Scientist: The target is a DUF3299 domain-containing protein from Reichenbachiellaceae, possibly just one domain of it. Its sequence is MLAIFLSLLFIPQLSGWELLSSVEIVMGYDDFMSAEVEQPKFSEQLKLREGKELTLEGFIIPLQQESDQDYFVLSRFPYQSCFFCGAAGPETVVEVYSDRQFRFTDERVRVTGKLRLNDDNPLHLFYILEDCQVTKLD

The starting binder is a nanobody, numbered sequentially rather than by an antibody scheme: QVQLQESGGGLVEAGGSLRLSCLGSGLFAFLQLVGWFRQAPGKEREFVASISRSGGSTNYADSVKGRFTISRDNAKNTVYLQMSSLKPEDTAVYYCAGTRSRSGYVWGQGTQVTVSS

Computed backbone of the complex, before any changes:
Amino acid sequence: MLAIFLSLLFIPQLSGWELLSSVEIVMGYDDFMSAEVEQPKFSEQLKLREGKELTLEGFIIPLQQESDQDYFVLSRFPYQSCFFCGAAGPETVVEVYSDRQFRFTDERVRVTGKLRLNDDNPLHLFYILEDCQVTKLD
Amino acid sequence: QVQLQESGGGLVEAGGSLRLSCLGSGLFAFLQLVGWFRQAPGKEREFVASISRSGGSTNYADSVKGRFTISRDNAKNTVYLQMSSLKPEDTAVYYCAGTRSRSGYVWGQGTQVTVSS
């Protein structure tokens, strides 16, 4: 009992992008598409953090012109990184829902919001931050 | 949200070519797989081709291998199906579909391809 408790006290607490990187990406096969698909297996630390506040710093990905100014995608890496050629994985991007409109910038931003995990809706990313506050960094 | 819109269908003579386009919006660039399916009258919808997000993995139904080529241009949020050596049995409504996982699919509205003999 005591030894197990002491071991848990020395386990590092992941945060930020390191927490999101703790996901195990497993390969499934989609018979309908005749292809492999990546599926998330969320770690216990991720599951314990769902609904909790998380802070990330990163870059806004430019999407097609949208009128929705309270929603965007945040990337760990600048857009020039070869995200679309597969160099960066699905654990490096999050959807951001904010209560306020935020003007697009190509500069780094800080986002703080409530973490939601998604393993079952194909129209959303693995990670979603809700009720977010967004601040430009310089 | 992701929305898909097909275009490029039409009437073509056997042996001819067509290029279909699937234009996506929203989170389109983040779909793991985008594919083409087709449905002829009185038949079930069948797989034609699929392409991964990076474009590095492509798959084809045996009936179209060597004649059809799937490709994608992520800068334009578009997936293409280049169809060559068309046959009357290729006549169908062609649908674009996408997924991030195996739990569900987003579909376009379809585009008619008619191959006359």

What is the site like?

Colleague: It combines strands and loops, including the target's mixed acidic and hydrophobic stretch from Gly28 to Gln39, the region around Phe83, and the loop from Asp119 to Phe126. All structures and binding changes here are computed predictions, not observations.

Scientist: Each step changes the template, meaning the best binder so far. What do R102W and Y105V do in CDR3?

Colleague: The variant is predicted to bind much more weakly. Binder Arg102 and Tyr105 hydrogen-bond to the target's Tyr29 backbone and Asp30, respectively. Both bonds disappear: tryptophan only grazes target His124, and valine keeps just Phe32.

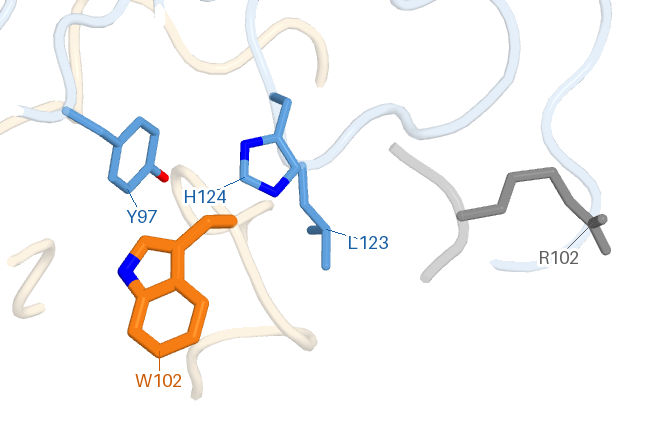
R102W near target Tyr97, Leu123 and His124, with the old binder overlaid on the new pose, the old side chain gray, the new orange and the target blue. Throughout, dashed lines are the polar contacts of just the one model drawn; the text follows the consensus of the predictions, so the two can differ.

Scientist: What about S103L with Y105F?

Colleague: The modelled interaction gets far weaker, with no reliable placement of the binder. Both changes remove hydroxyls, so losing Ser103's bond to the target's Asp120 backbone or Tyr105's to Asp30 may be responsible.

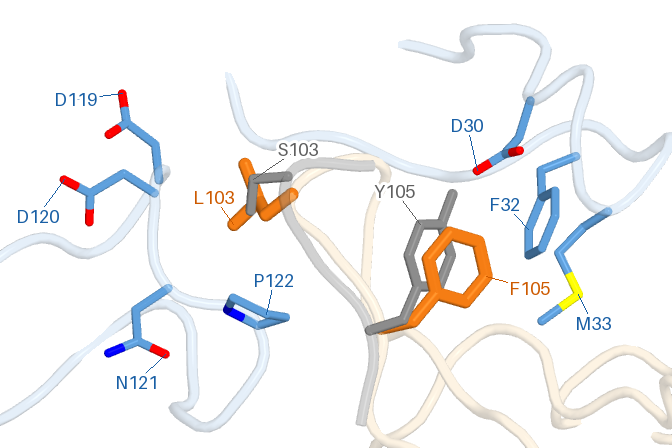
Y105F and S103L with target Asp30, Phe32, Met33 and Asp120.

Scientist: And L27G in CDR1, with G35K?

Colleague: Predicted binding is much weaker, and the pose is uncertain. Both original residues only brush the target, so contacts explain little. Lysine may crowd the space beside target Met33.

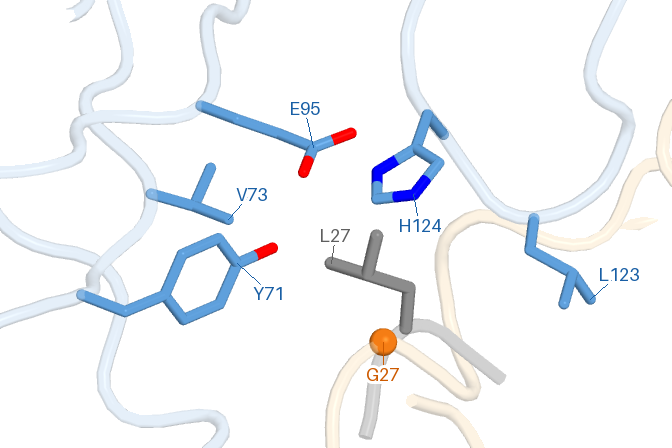
L27G with target Tyr71, Val73, Glu95, Leu123 and His124.

Scientist: How do R100N and G104S fare in CDR3?

Colleague: This design is predicted to bind much more tightly and becomes the template. Asn100 gives up arginine's packing against target His124, Leu125 and Phe126 but still bonds to the His124 backbone. Ser104 rests against target Pro122, which glycine hardly reaches. Compact polar residues may suit this loop, though neither change can be credited alone.

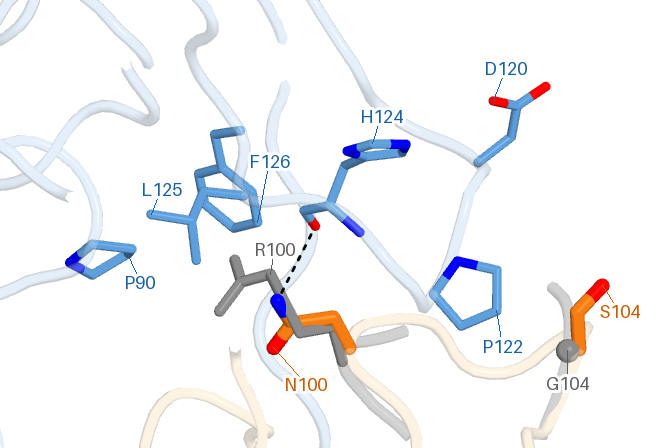
R100N and G104S with target Pro122, His124, Leu125 and Phe126.

Scientist: What happens with F30Y in CDR1 and S103G?

Colleague: The modelled interaction gets weaker. Binder Phe30 lies among target Ile61, Val73, Phe83, Phe84 and Leu125, and tyrosine loses Ile61. Its hydroxyl may sit poorly in such oily surroundings. Position 103 has little contact before or after.

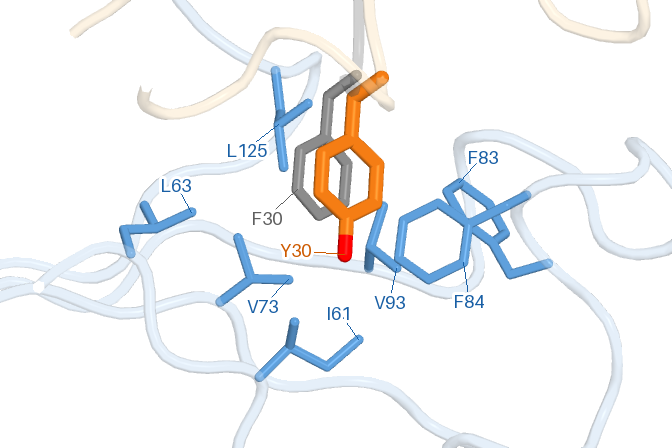
F30Y with target Ile61, Val73, Phe83, Phe84 and Leu125.

Scientist: And G98R with Y105R, both in CDR3?

Colleague: Much weaker binding is predicted, with no dependable pose. Binder Gly98 lies just beside target Met33, perhaps leaving no room for arginine. The pair also removes Tyr105's ring from target Phe32 and Met33.

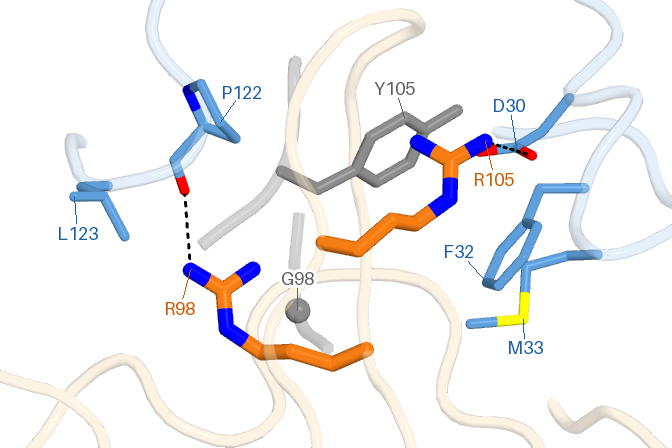
Y105R and G98R with target Asp30, Phe32 and Met33.

Scientist: What do S101T and R102I do in that loop?

Colleague: The modelled interaction gets stronger, so both join the template. Thr101 nestles against target Asp120, Asn121 and Pro122, where serine has only glancing contacts. Ile102 keeps arginine's contacts with target Asp30, Val37 and Gln39 and adds Gly28 and Tyr29. The binder's Ser103 backbone also bonds to Asp30. These branched side chains may seat CDR3 more snugly between the two target segments.

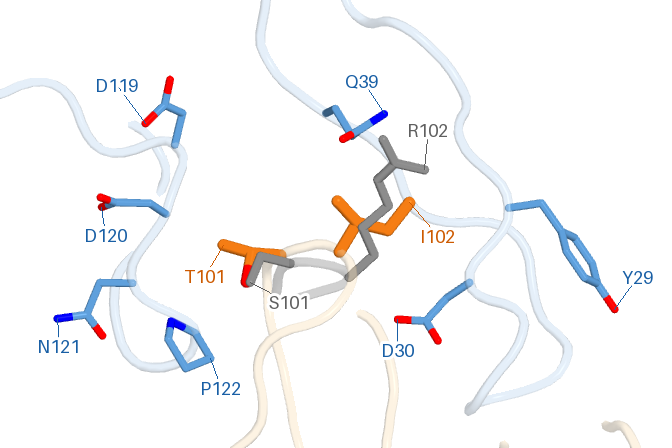
R102I and S101T with target Tyr29, Asp30, Gln39 and Asp119 to Pro122.

Scientist: How about S50N in CDR2 and T99N in CDR3?

Colleague: That variant is predicted to bind more weakly. Asn50 keeps serine's bond to the target's Met33 backbone but loses the packing, and binder Asn59 lets go of target Ser34. Asn99 gains contact with Met33 and a bond to Asp30, apparently too little to compensate.

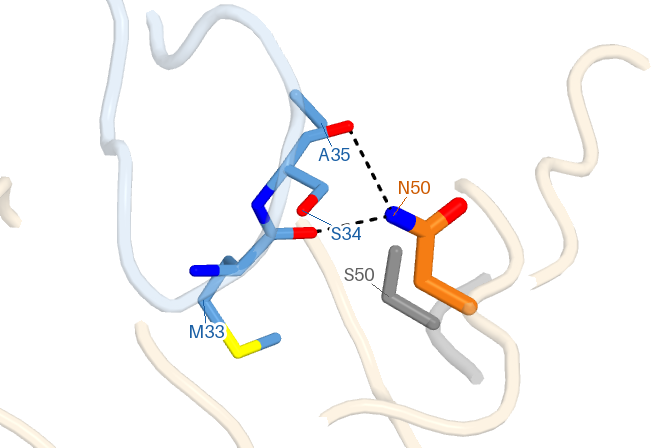
S50N with target Met33, Ser34 and Ala35.

Scientist: And G98R paired with S103A?

Colleague: The modelled interaction weakens sharply. Ala103 preserves the backbone bond to target Asp30, while Arg98 finds no stable partner and binder Ser50 loses its packing against target Met33. Arginine is the likelier cause, since it appears in step 6 too.

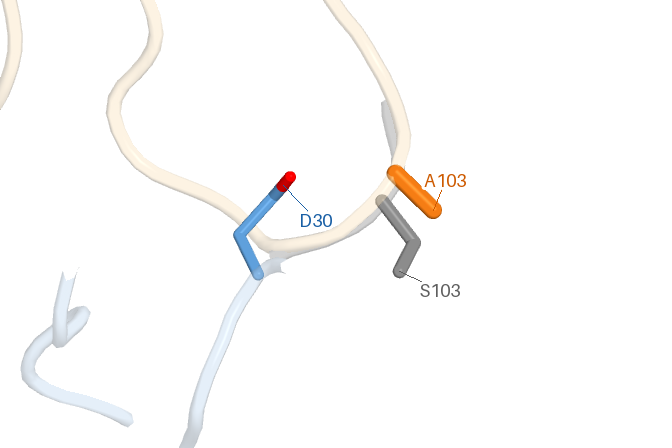
S103A with target Asp30.

Scientist: What about G98V with N100Y?

Colleague: Predicted binding gets weaker. Val98, like glycine, scarcely meets the target. Tyr100 leans on target Leu123 but lacks Asn100's bonds to the Pro122 and His124 backbones, and binder Thr101 loses its packing. The ring may displace this part of CDR3.

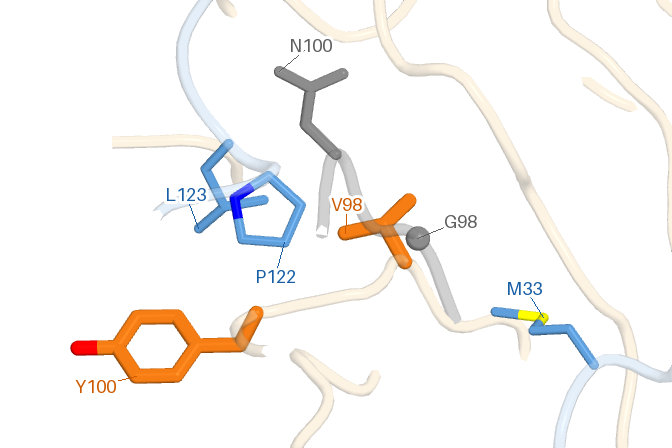
N100Y and G98V near target Met33, Pro122 and Leu123, with the old binder overlaid on the new pose.

Scientist: What do L27V and N59S change?

Colleague: The modelled interaction stays about the same, and so does the template. Binder Leu27 by now contacts target Leu63, Glu95, His124 and Leu125, and valine keeps all but His124. Ser59 preserves asparagine's bond to the target's Ser34 backbone. Both smaller residues seem to do much the same job.

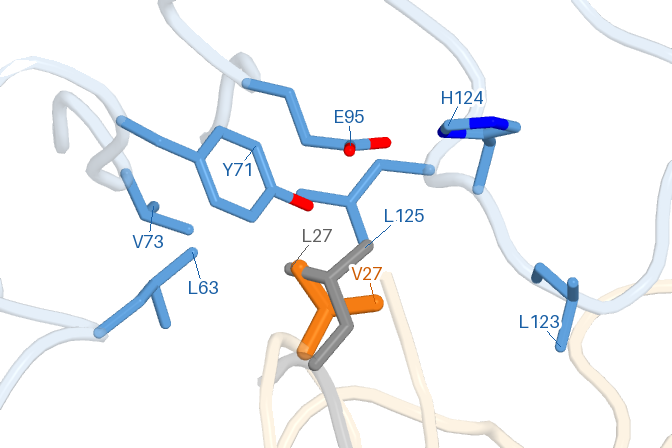
L27V with target Leu63, Glu95, His124 and Leu125.

Scientist: And Q32H in CDR1, with R53I in CDR2?

Colleague: The design is predicted to bind far more weakly. Binder Gln32 bonds to the target's Glu38 backbone, whereas histidine lies against target Phe83 and Phe126, and binder Phe30 loses Phe83. Ile53 retains arginine's contacts with Phe83 and Phe84, so suspicion falls more on histidine.

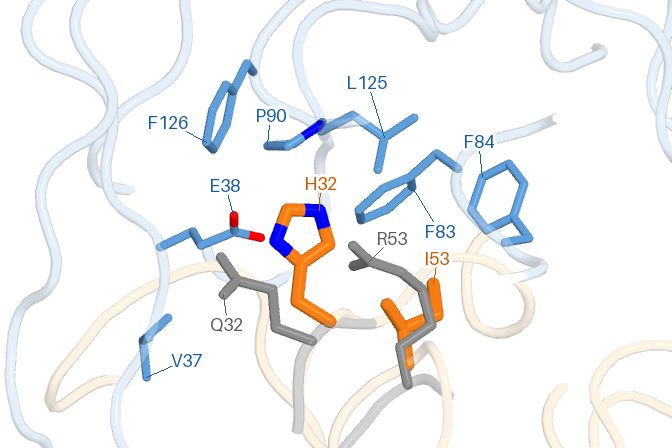
Q32H and R53I with target Glu38, Phe83, Phe84 and Phe126.

Scientist: How does L33K with S50M go?

Colleague: The modelled interaction gets much weaker. Binder Leu33 covers target Met33, Ala35 and Val37; lysine loses Ala35 and brings charge to that nonpolar patch. Met50 touches Met33 but cannot make serine's side-chain hydrogen bond. The bond from binder Gln32 to target Glu38 also goes.

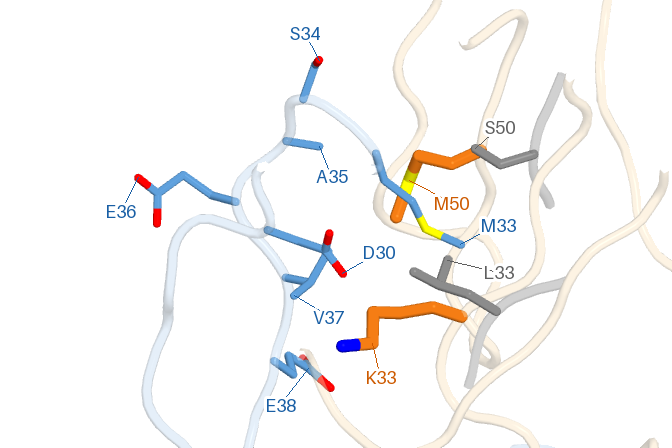
L33K and S50M with target Met33, Ala35, Val37 and Glu38.

Scientist: What about F30L with A97G?

Colleague: Weaker binding is predicted. Leucine keeps target Phe84 and Leu125 but loses Ile61, Leu63, Val73 and Phe83, suggesting it underfills the pocket. Binder position 97 only skims target Met33 either way.

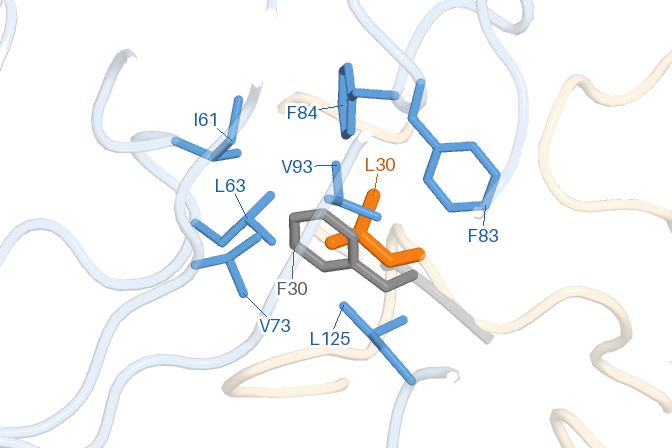
F30L with target Ile61, Leu63, Val73, Phe83, Phe84 and Leu125.

Scientist: And N100D with T101N?

Colleague: The modelled interaction gets weaker. Asp100 loses the bonds to the target's Pro122 and His124 backbones, perhaps because aspartate resembles asparagine in shape but lacks its side-chain hydrogen-bond donor. Asn101 keeps target Asp120 but loses Asn121 and Pro122.

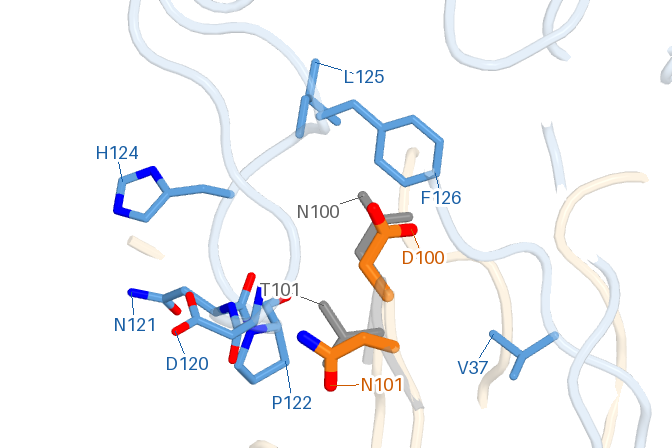
T101N and N100D with target Asp120, Asn121, Pro122 and His124.

Scientist: What happens with N100F and I102L?

Colleague: This one is predicted to bind much more weakly. Phe100 spreads over target Pro122 to Leu125, but without asparagine's hydrogen bonds. Leu102 loses target Gly28 and Tyr29, and binder Thr101 loses Asn121 and Pro122. Extra hydrophobic contact seems a poor substitute for the original fit.

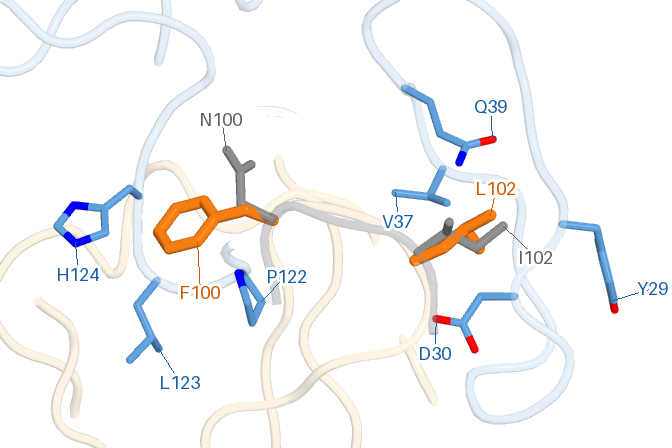
N100F and I102L with target Tyr29, Asp30, Val37 and Pro122 to His124.

Scientist: And L27P with I102K?

Colleague: The modelled interaction is far weaker. Pro27 gives up leucine's packing and may distort CDR1, as binder Phe30 also loses target Phe83. Lys102 keeps most of isoleucine's contacts and bonds to the target's Tyr29 backbone, so the contacts point more toward proline.

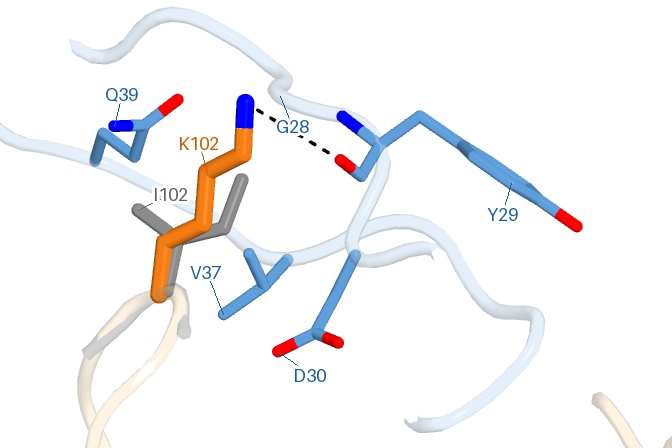
I102K with target Gly28, Tyr29, Asp30, Val37 and Gln39.

Scientist: Which design comes out best overall?

Colleague: The template from step 7, carrying R100N, S101T, R102I and G104S, is predicted to bind much more tightly than the start, with a confidently modelled interface. Its sequence is QVQLQESGGGLVEAGGSLRLSCLGSGLFAFLQLVGWFRQAPGKEREFVASISRSGGSTNYADSVKGRFTISRDNAKNTVYLQMSSLKPEDTAVYYCAGTNTISSYVWGQGTQVTVSS

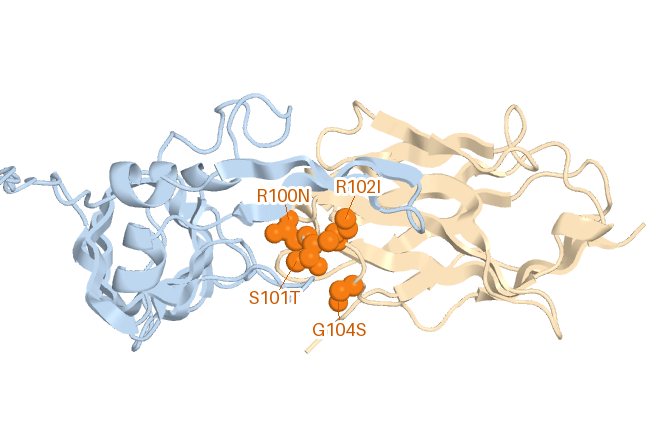
The final complex, with the target pale blue, the binder pale orange and the changed side chains as orange spheres.

Scientist: So what does this target want from a binder?

Colleague: Every step pairs changes, so individual preferences are inferences. In CDR3, the predictions favor compact polar Asn100, Thr101 and Ser104 against the target's Pro122 loop, branched Ile102 across Gly28 to Asp30 and Val37, and Tyr105 bonding to Asp30 while covering Phe32 and Met33.

In CDR1, they favor Phe30 filling the hydrophobic pocket, leucine or valine at 27, nonpolar Leu33, and Gln32 reaching the target's Glu38 backbone. Binder Ser50 and either asparagine or serine at 59 bond to the target's Met33 and Ser34 backbones, while framework Phe37, Phe47 and Trp107 surround that turn.

The predictions argue against larger residues at binder position 98, aromatics or aspartate at 100, glycine or proline at 27, lysine at 33, and replacing Phe30 or Tyr105.